Q: A tryptophan closes the chain of nucleoside 2-deoxyribosyltransferase, and a minibinder of 68 residues is modelled against the surface around it.

The target enzyme's sequence is: MSLLRPKKIYLAGGIHGLSEVQASEWRSYAAMMLMRHGMEVIDPLRGRRAADGYYNGASYNPAEIVLRDKNDILTSDAVLAEYTDPHRNYAGTSMEILFAYEHMKPVVVWSQYADSYWIRYHATIILPTLDDCIKFLANFW

The starting binder's sequence is: MSLSSSSRFSNVFEGAERLIEMMVDAKLETAAEERGEDGEITEEDVRRAEEEVEETLDEPAESVRERQ

Computed backbone of the complex, before any changes:
Amino acid sequence: MSLLRPKKIYLAGGIHGLSEVQASEWRSYAAMMLMRHGMEVIDPLRGRRAADGYYNGASYNPAEIVLRDKNDILTSDAVLAEYTDPHRNYAGTSMEILFAYEHMKPVVVWSQYADSYWIRYHATIILPTLDDCIKFLANFW
Amino acid sequence: MSLSSSSRFSNVFEGAERLIEMMVDAKLETAAEERGEDGEITEEDVRRAEEEVEETLDEPAESVRERQ
């Protein structure tokens, strides 16, 4: 009998300066859908608190957050990266996409607007809707 | 639909080759895990993985095609 281990998907995307809804709602949905497909998620929001409904840096040590996020990517099987708002600062997400690429992790980018040559080069694929990204990941392996 | 898939592969040759290779490797990893031992990956396994990758890219790729 073979045992298929659940693939783990890291949920990259905007956090800093976003409302709880903006950062967590899509991650909750993605987690539910990915788990229905027999996968697991690594959610960087786990254990973090929104202050007055917003995520900000005032209550946490950047080094601890960044090092945990890098370790989460290293232990994942792939990255799903939210990149949907053309006016949002995705500096952290872009660095995570690069880090994942350099460590041979597939990176699925959720975006209709990611036009940077840096993102296009490092992304495994860019898809316009979250459901497309989830379906792609569910059929990757 | 199939013509769109063929055109899409042609249009993203530089990135598509890497994507296809990664997906085929992932499918073969699953096949090996299902056997649970040193079972050899056969030419049939590779052919089936390639077919599955083609099907997968054909279904969700309509939006990707528009970005080329």
């Amino acid at each position: 009998m073979s045992l298929l281990r659940p693939k783990k998907i890291y949920l990259a995307g905007g956090i800093h300066g976003l409302s709880e809804v903006q950062a967590s709602e899509w991650r909750s949905y993605a987690a539910m859908m990915l788990m229905r497909h027999g996968m697991e998620v690594i959610d960087p929001l786990r254990g973090r608190r929104a202050a007055d409904g917003y995520y900000n840096g005032a209550s946490y040590n950047p080094a601890e957050i960044v090092l945990r996020d890098k370790n989460d990517i290293l232990t994942s099987d792939a990255v799903l990266a939210e990149y949907t708002d053309p006016h949002r600062n995705y500096a952290g997400t872009s660095m995570e996409i690069l880090f994942a690429y350099e460590h041979m992790k597939p990176v699925v980018v959720w975006s209709q607007y990611a036009d940077s040559y840096w993102i296009r080069y490092h992304a495994t694929i860019i898809l316009p809707t979250l459901d497309d990204c989830i379906k792609f990941l569910a059929n990757f392996w | 639909m199939s013509l769109s898939s063929s055109s899409r592969f042609s249009n993203v040759f530089e990135g598509a080759e890497r994507l296809i290779e990664m997906m085929v490797d992932a499918k073969l990893e699953t096949a090996a895990e299902e056997r649970g031992e040193d079972g050899e990956i056969t030419e049939e396994d590779v052919r089936r993985a390639e077919e599955e990758v083609e099907e997968t890219l054909d279904e969700p790729a309509e939006s990707v095609r528009e970005r080329q």

How do the two meet?

A: The binder's second helix lies across that tryptophan, Trp141, and the target's Phe136 and Phe140, while its third helix reaches target Lys135. All structures here are computed, and each edit's effect is inferred from a prediction of the interface, with nothing measured. Every variant is built on the current lead, meaning the best design so far.

Q: Binder Ala26, in the second helix, rests against target Phe140 and Trp141, while Ala61, in the third, has no steady contact. Would Ala26 to Ser with Ala61 to Glu leave it binding any differently from the start?

A: Yes, far more weakly, by prediction. The binder can no longer be placed with confidence. A polar hydroxyl may suit those aromatic rings poorly, but either edit could be responsible.

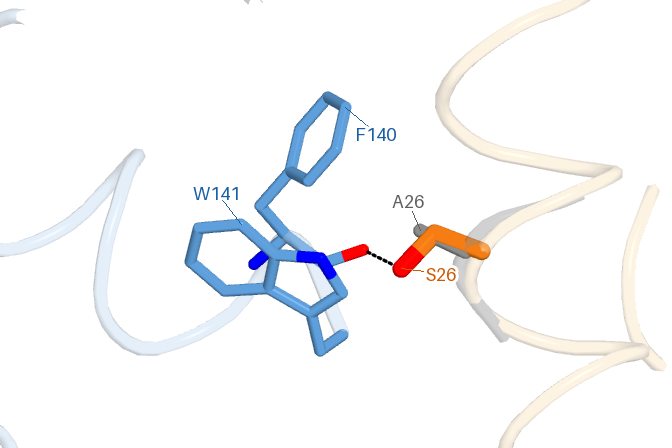
Ala26 to Ser beside target Phe140 and Trp141, with the old side chain gray, the new one orange and target residues blue. In every panel, a dashed line is a polar contact in that particular model; the description keeps to bonds found in a majority of the models.

Q: Binder Lys27 hydrogen bonds to the backbone of target Asn139 and lies against Phe140 and Trp141. Might the Lys27 to Leu variant be expected to bind more poorly?

A: Yes, much poorer binding is expected, and no reliable pose emerges. Leucine keeps a greasy side chain but lacks lysine's reach and amino group, so losing the hydrogen bond is a plausible cause.

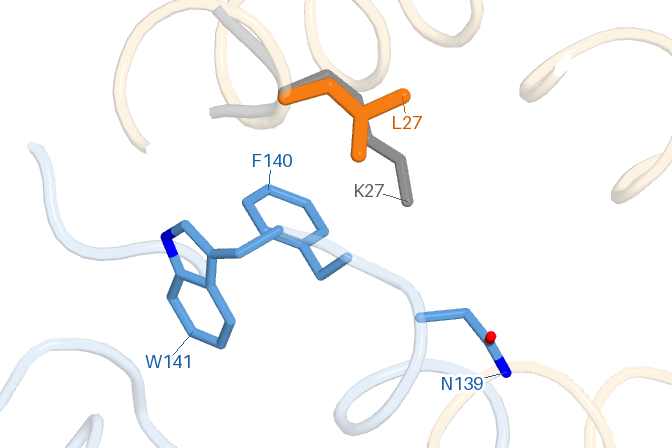
Lys27 to Leu, overlaid on the earlier pose, with target Asn139, Phe140 and Trp141.

Q: Back at binder Ala26, against the same two target rings, can you tell me if Ala26 to Met improves binding over the current lead?

A: No, predicted binding declines, and the binder's placement becomes uncertain. Methionine usually suits aromatic neighbours, so the trouble may be too little room. The starting design remains the current lead.

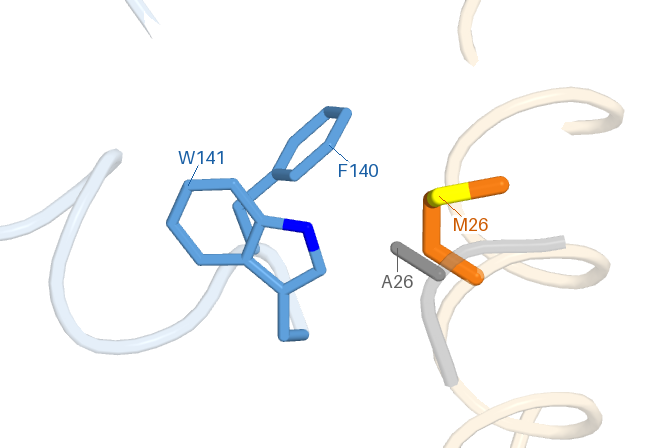
Ala26 to Met beside target Phe140 and Trp141.

Q: Neither Gly15, in a binder loop, nor Ile20, in the second helix, holds a steady contact. Would binding be better or worse after Gly15 to Asn and Ile20 to Val?

A: Better, the prediction says, and both edits carry forward. Asn15 grazes target Arg120, Tyr121 and Ala123, Val20 has no lasting contact, and binder Thr56 now meets target Asn139. Asparagine may steady the loop and give it some reach, though its effect cannot be separated from valine's.

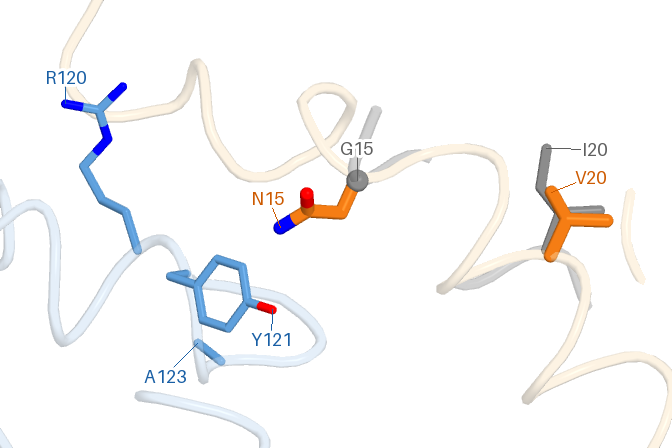
Gly15 to Asn and Ile20 to Val, with target Arg120, Tyr121 and Ala123.

Q: Binder Arg18, in the second helix, leans on target Tyr101, and Lys27 still engages target Asn139, Phe140 and Trp141. Would Arg18 to Glu with Lys27 to Leu make any difference?

A: Yes, modelled binding is far weaker, with no dependable pose. Lys27 to Leu does similar damage alone, so this says little about glutamate at position 18.

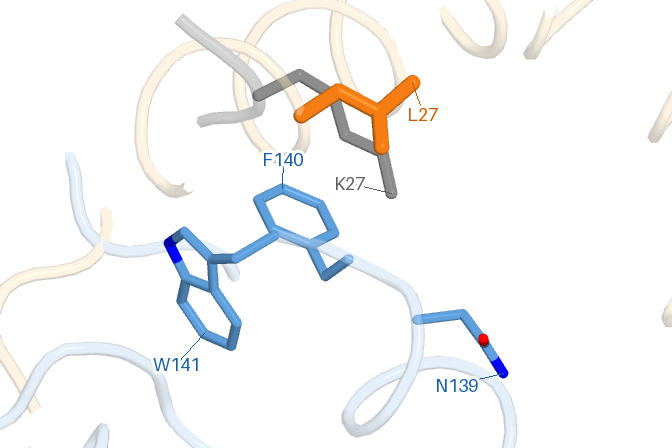
Lys27 to Leu, superimposed on the earlier pose, near target Asn139, Phe140 and Trp141.

Q: Binder Ala26 sits on target Phe140 and Trp141, and Glu59, in the third helix, forms a salt bridge with target Lys135. Might Ala26 to Glu with Glu59 to Gly bind more poorly?

A: Yes, poorer binding is expected. Glu26 keeps both rings and hydrogen bonds to Trp141, but Gly59 loses Lys135 and the binder shifts. Its Met22 trades target Pro106 for Phe140, its Arg18 leaves Tyr101, and its Lys27 leaves Phe140. Crowding at 26, the missing salt bridge or a helix loosened by glycine could each contribute.

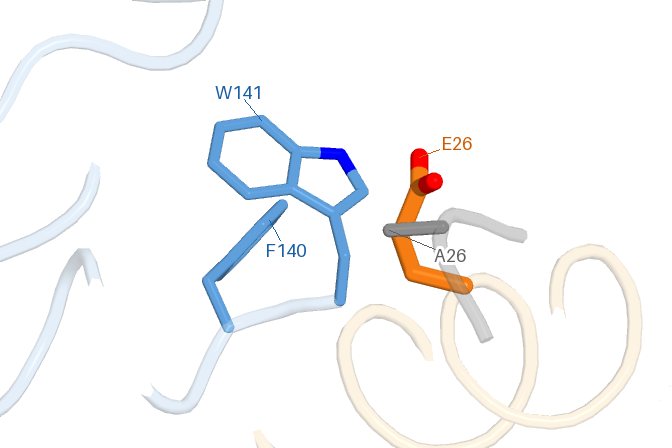
Ala26 to Glu beside target Phe140 and Trp141.

Q: Binder Met22, in the second helix, contacts target Pro106, and Leu57, in the third, brushes target Phe136. Compared with the current lead, does Met22 to Leu with Leu57 to Gln improve binding?

A: No, predicted binding declines sharply, and the pose is too uncertain to read. Branched leucine may fit less well than flexible methionine, or polar glutamine may disturb packing between the binder's helices.

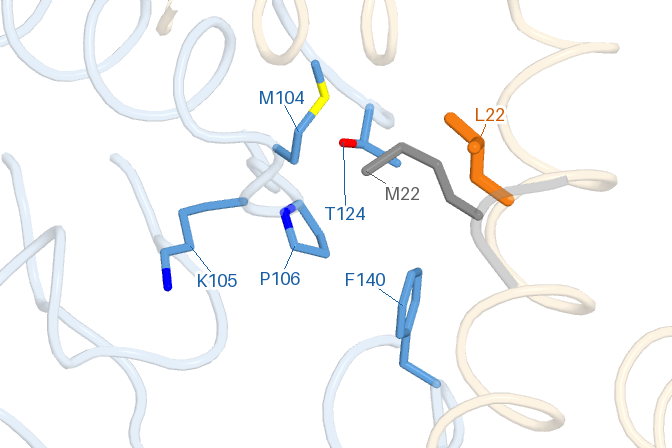
Met22 to Leu, overlaid on the earlier pose, with target Pro106, Thr124 and Phe140.

Q: Binder Glu29, in the second helix, and Glu59 make salt bridges to target Lys7 and Lys135 respectively. Would binding be better or worse after Glu29 to Asp and Glu59 to Leu?

A: Neither, it is predicted to be similar, so the edits are left behind. Both bridges disappear, the pose shifts, and binder Phe9 meets target Ile125. Either those bridges add little, or the new packing compensates.

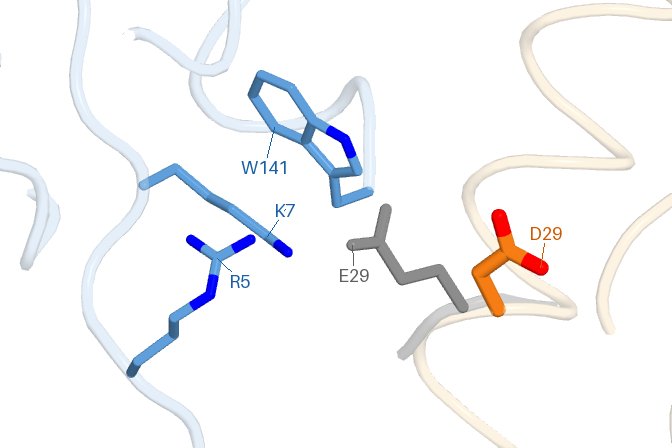
Glu29 to Asp with target Arg5, Lys7 and Trp141.

Q: In the current lead, Phe9 in the first helix has no steady contact, while Glu14 in the loop lies against target Arg120 and pairs with its charge. Would Phe9 to Tyr with Glu14 to Pro change binding?

A: Yes, it is predicted to be far stronger, and this becomes the current lead. Pro14 rests on Arg120 without a salt bridge, and Tyr9 makes no steady contact. Binder Leu19 gains target Ile125, while binder Glu59 loses its packing against Lys135. Proline may stiffen the loop in a useful shape, although tyrosine could share the credit.

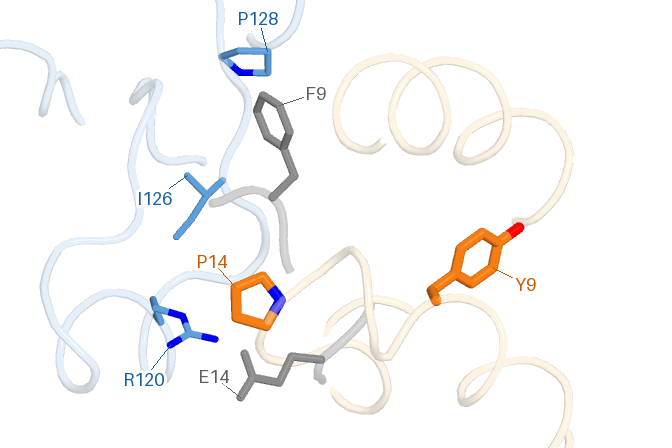
Glu14 to Pro and Phe9 to Tyr, with target Arg120, Ile126 and Pro128.

Q: Binder Arg18 still lies on target Tyr101. Might Arg18 to Val alone be expected to bind more poorly?

A: Yes, poorer binding is expected. Val18 has no consistent contact with the target. It is probably too short to reach the ring, and its branching is also less favorable in a helix.

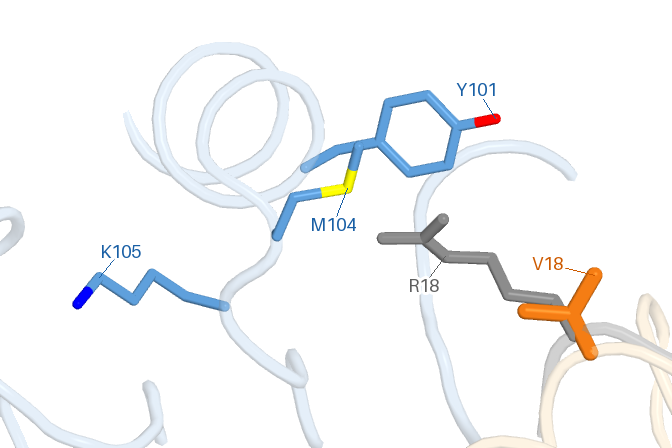
Arg18 to Val with target Tyr101, Met104 and Lys105.

Q: With binder Arg18 on target Tyr101 and binder Met22 on target Pro106, can you tell me if Arg18 to Glu plus Met22 to Lys improves on the current lead?

A: No, computed binding is on a par, and neither edit is kept. Glu18 only skims Tyr101, and Lys22 skims target Thr124 and Phe140. Meanwhile binder Leu57, Pro60 and Arg67 gain target Phe136, Leu127 and Gln112 respectively, which may offset the losses. The new charges, a helical turn apart, could also stabilize each other.

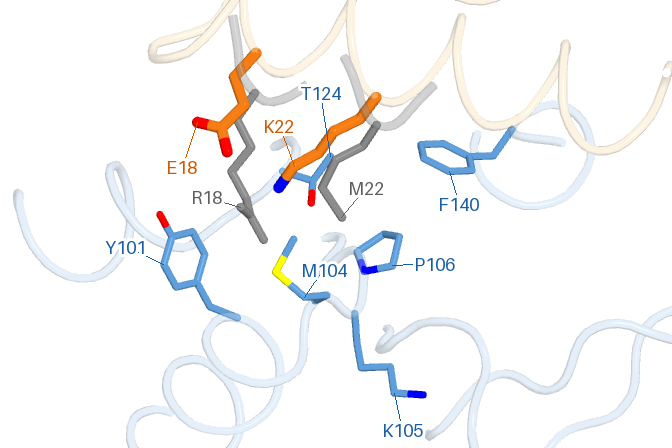
Met22 to Lys and Arg18 to Glu, with target Tyr101, Pro106, Thr124 and Phe140.

Q: In the binder's second helix, Leu19 nestles among target Thr124, Ile125 and Phe136, and Glu34 just reaches target Ser2 and Leu4. Is binding better or worse after Leu19 to Ile and Glu34 to Arg?

A: Neither, it is expected to be similar, so the current lead stands. Ile19 keeps only Thr124, and Arg34 grazes the start of the target chain. Binder Asn15 swaps a hydrogen bond to target Tyr121 for packing, and binder Arg67 leaves Pro128. However, binder Arg18 bonds to the target backbone at Tyr101 and binder Leu57 gains Phe136, so the changes may cancel.

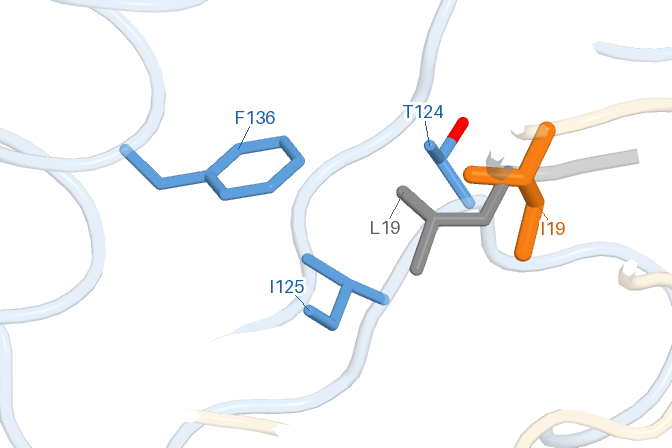
Leu19 to Ile with target Thr124, Ile125 and Phe136.

Q: Binder Pro14 rests on target Arg120, and Glu34 brushes target Ser2 and Leu4. Would Pro14 to Ile with Glu34 to Asn bind any differently?

A: Yes, more weakly, as modelled. Ile14 still contacts Arg120 and Asn34 grazes Leu4, but binder Arg67 loses target Pro128. That fits the idea that proline helps through loop shape, though the second edit prevents a firm conclusion.

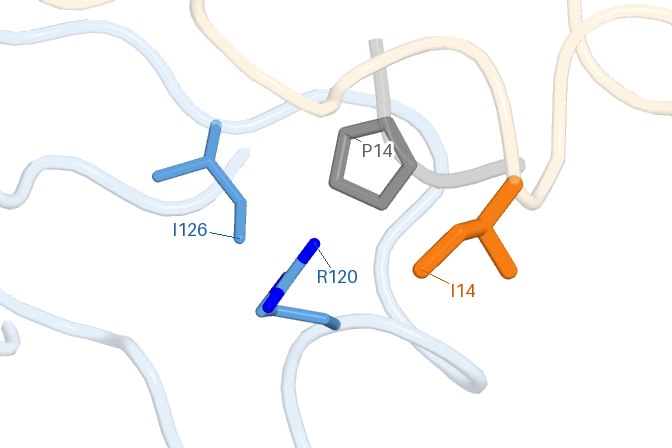
Pro14 to Ile with target Arg120 and Ile126.

Q: Binder Arg67, at the end of the third helix, touches target Pro128. Might Arg67 to His be expected to bind more poorly?

A: No, it is predicted to bind better, and the edit joins the current lead. His67 keeps Pro128 and adds target Gln112. A compact ring may settle against them more readily than a long, mobile arginine.

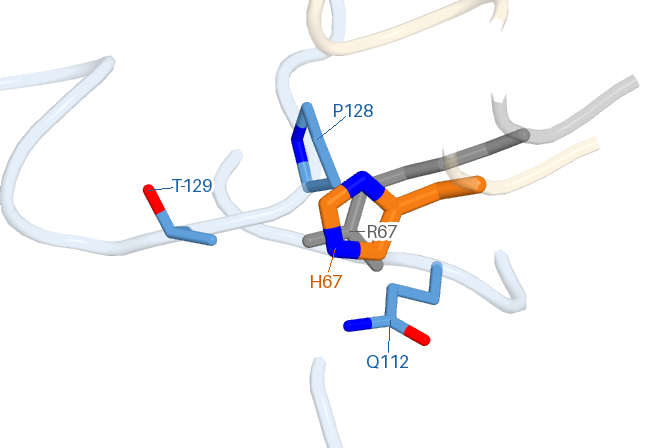
Arg67 to His with target Gln112, Pro128 and Thr129.

Q: Binder Thr30, in the second helix, makes only glancing contact with target Trp141. Compared with the current lead, does Thr30 to Ile improve binding?

A: No, predicted binding is on a par, and threonine stays. Ile30 does sit more fully against Trp141, so the contacts don't explain the lack of gain.

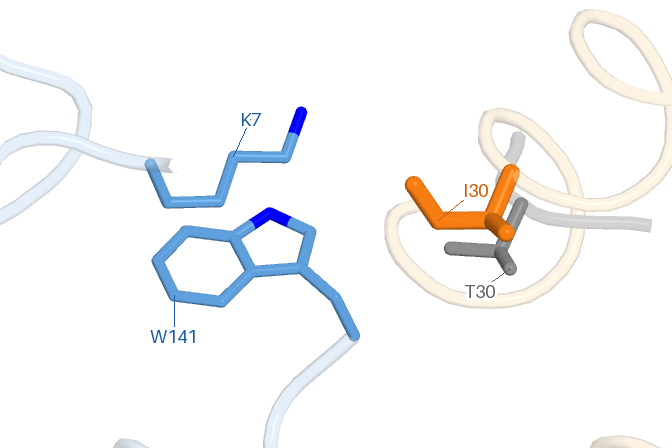
Thr30 to Ile with target Lys7 and Trp141.

Q: Binder Leu19 contacts target Thr124, Ile125 and Phe136. Would binding be better or worse after Leu19 to Phe?

A: Far worse, according to the prediction. Phe19 keeps Thr124 but exchanges the other two for target Tyr101 and Ala123. Binder Asn15 and Arg18 gain hydrogen bonds to Tyr101, yet binder Ser63 loses its bond to target Asp132, and His67 loses both partners. Since the isoleucine variant also gives up Ile125 and Phe136 without a net penalty, the likelier problem is the ring's bulk displacing the third helix from the target.

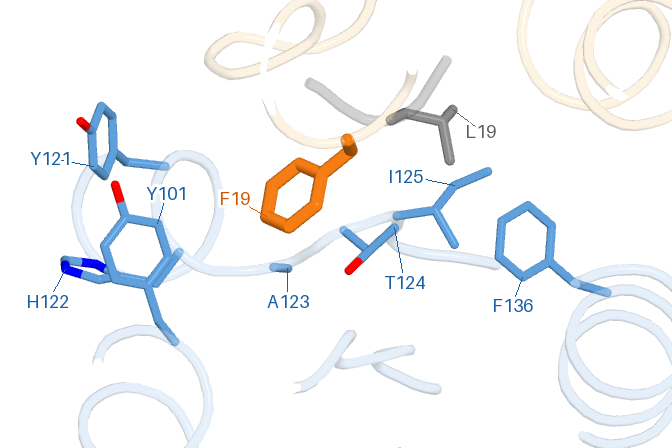
Leu19 to Phe with target Tyr101, Ala123, Thr124, Ile125 and Phe136.

Q: Which design comes out best overall?

A: The one carrying Phe9 to Tyr, Glu14 to Pro, Gly15 to Asn, Ile20 to Val and Arg67 to His. Its interface is modelled with confidence, and it is predicted to bind far better than the start.

Its sequence is: MSLSSSSRYSNVFPNAERLVEMMVDAKLETAAEERGEDGEITEEDVRRAEEEVEETLDEPAESVREHQ

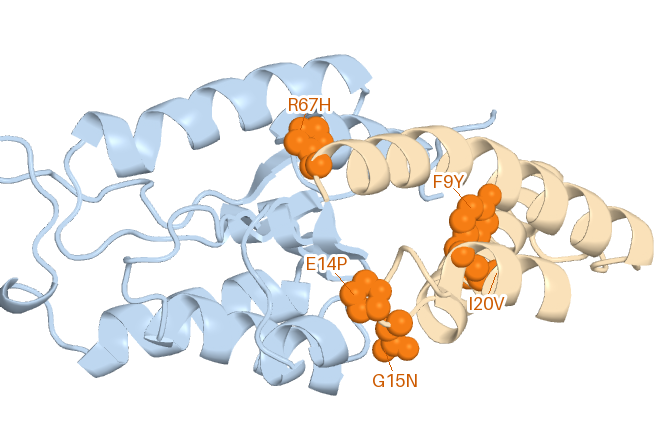
The final complex, with the target pale blue, the binder pale orange and side chains that differ from the start as orange spheres.

Q: What does this target want from a binder?

A: The predictions favor a helix with closely sized nonpolar side chains: Leu19 against target Thr124, Ile125 and Phe136, Met22 against Pro106, Met23 against Phe136 and Phe140, and a small Ala26 against Phe140 and Trp141. Flanking these, binder Lys27 bonds to the target backbone at Asn139, and a long Arg18 reaches target Tyr101, though Glu18 paired with Lys22 is tolerated.

In the binder's loop they favor Pro14 on target Arg120 and Asn15 bonding to the backbone of target Tyr121, although neither is tested alone. Along the third helix, binder Glu59, Ser63 and His67 meet target Lys135, Asp132 and the Gln112 and Pro128 pair respectively.

They argue against leucine at binder position 27, valine at 18, a phenyl ring at 19 and side chains larger than alanine at 26. Salt bridges appear more negotiable than fit, and an extra hydrophobic contact does not by itself improve predicted binding.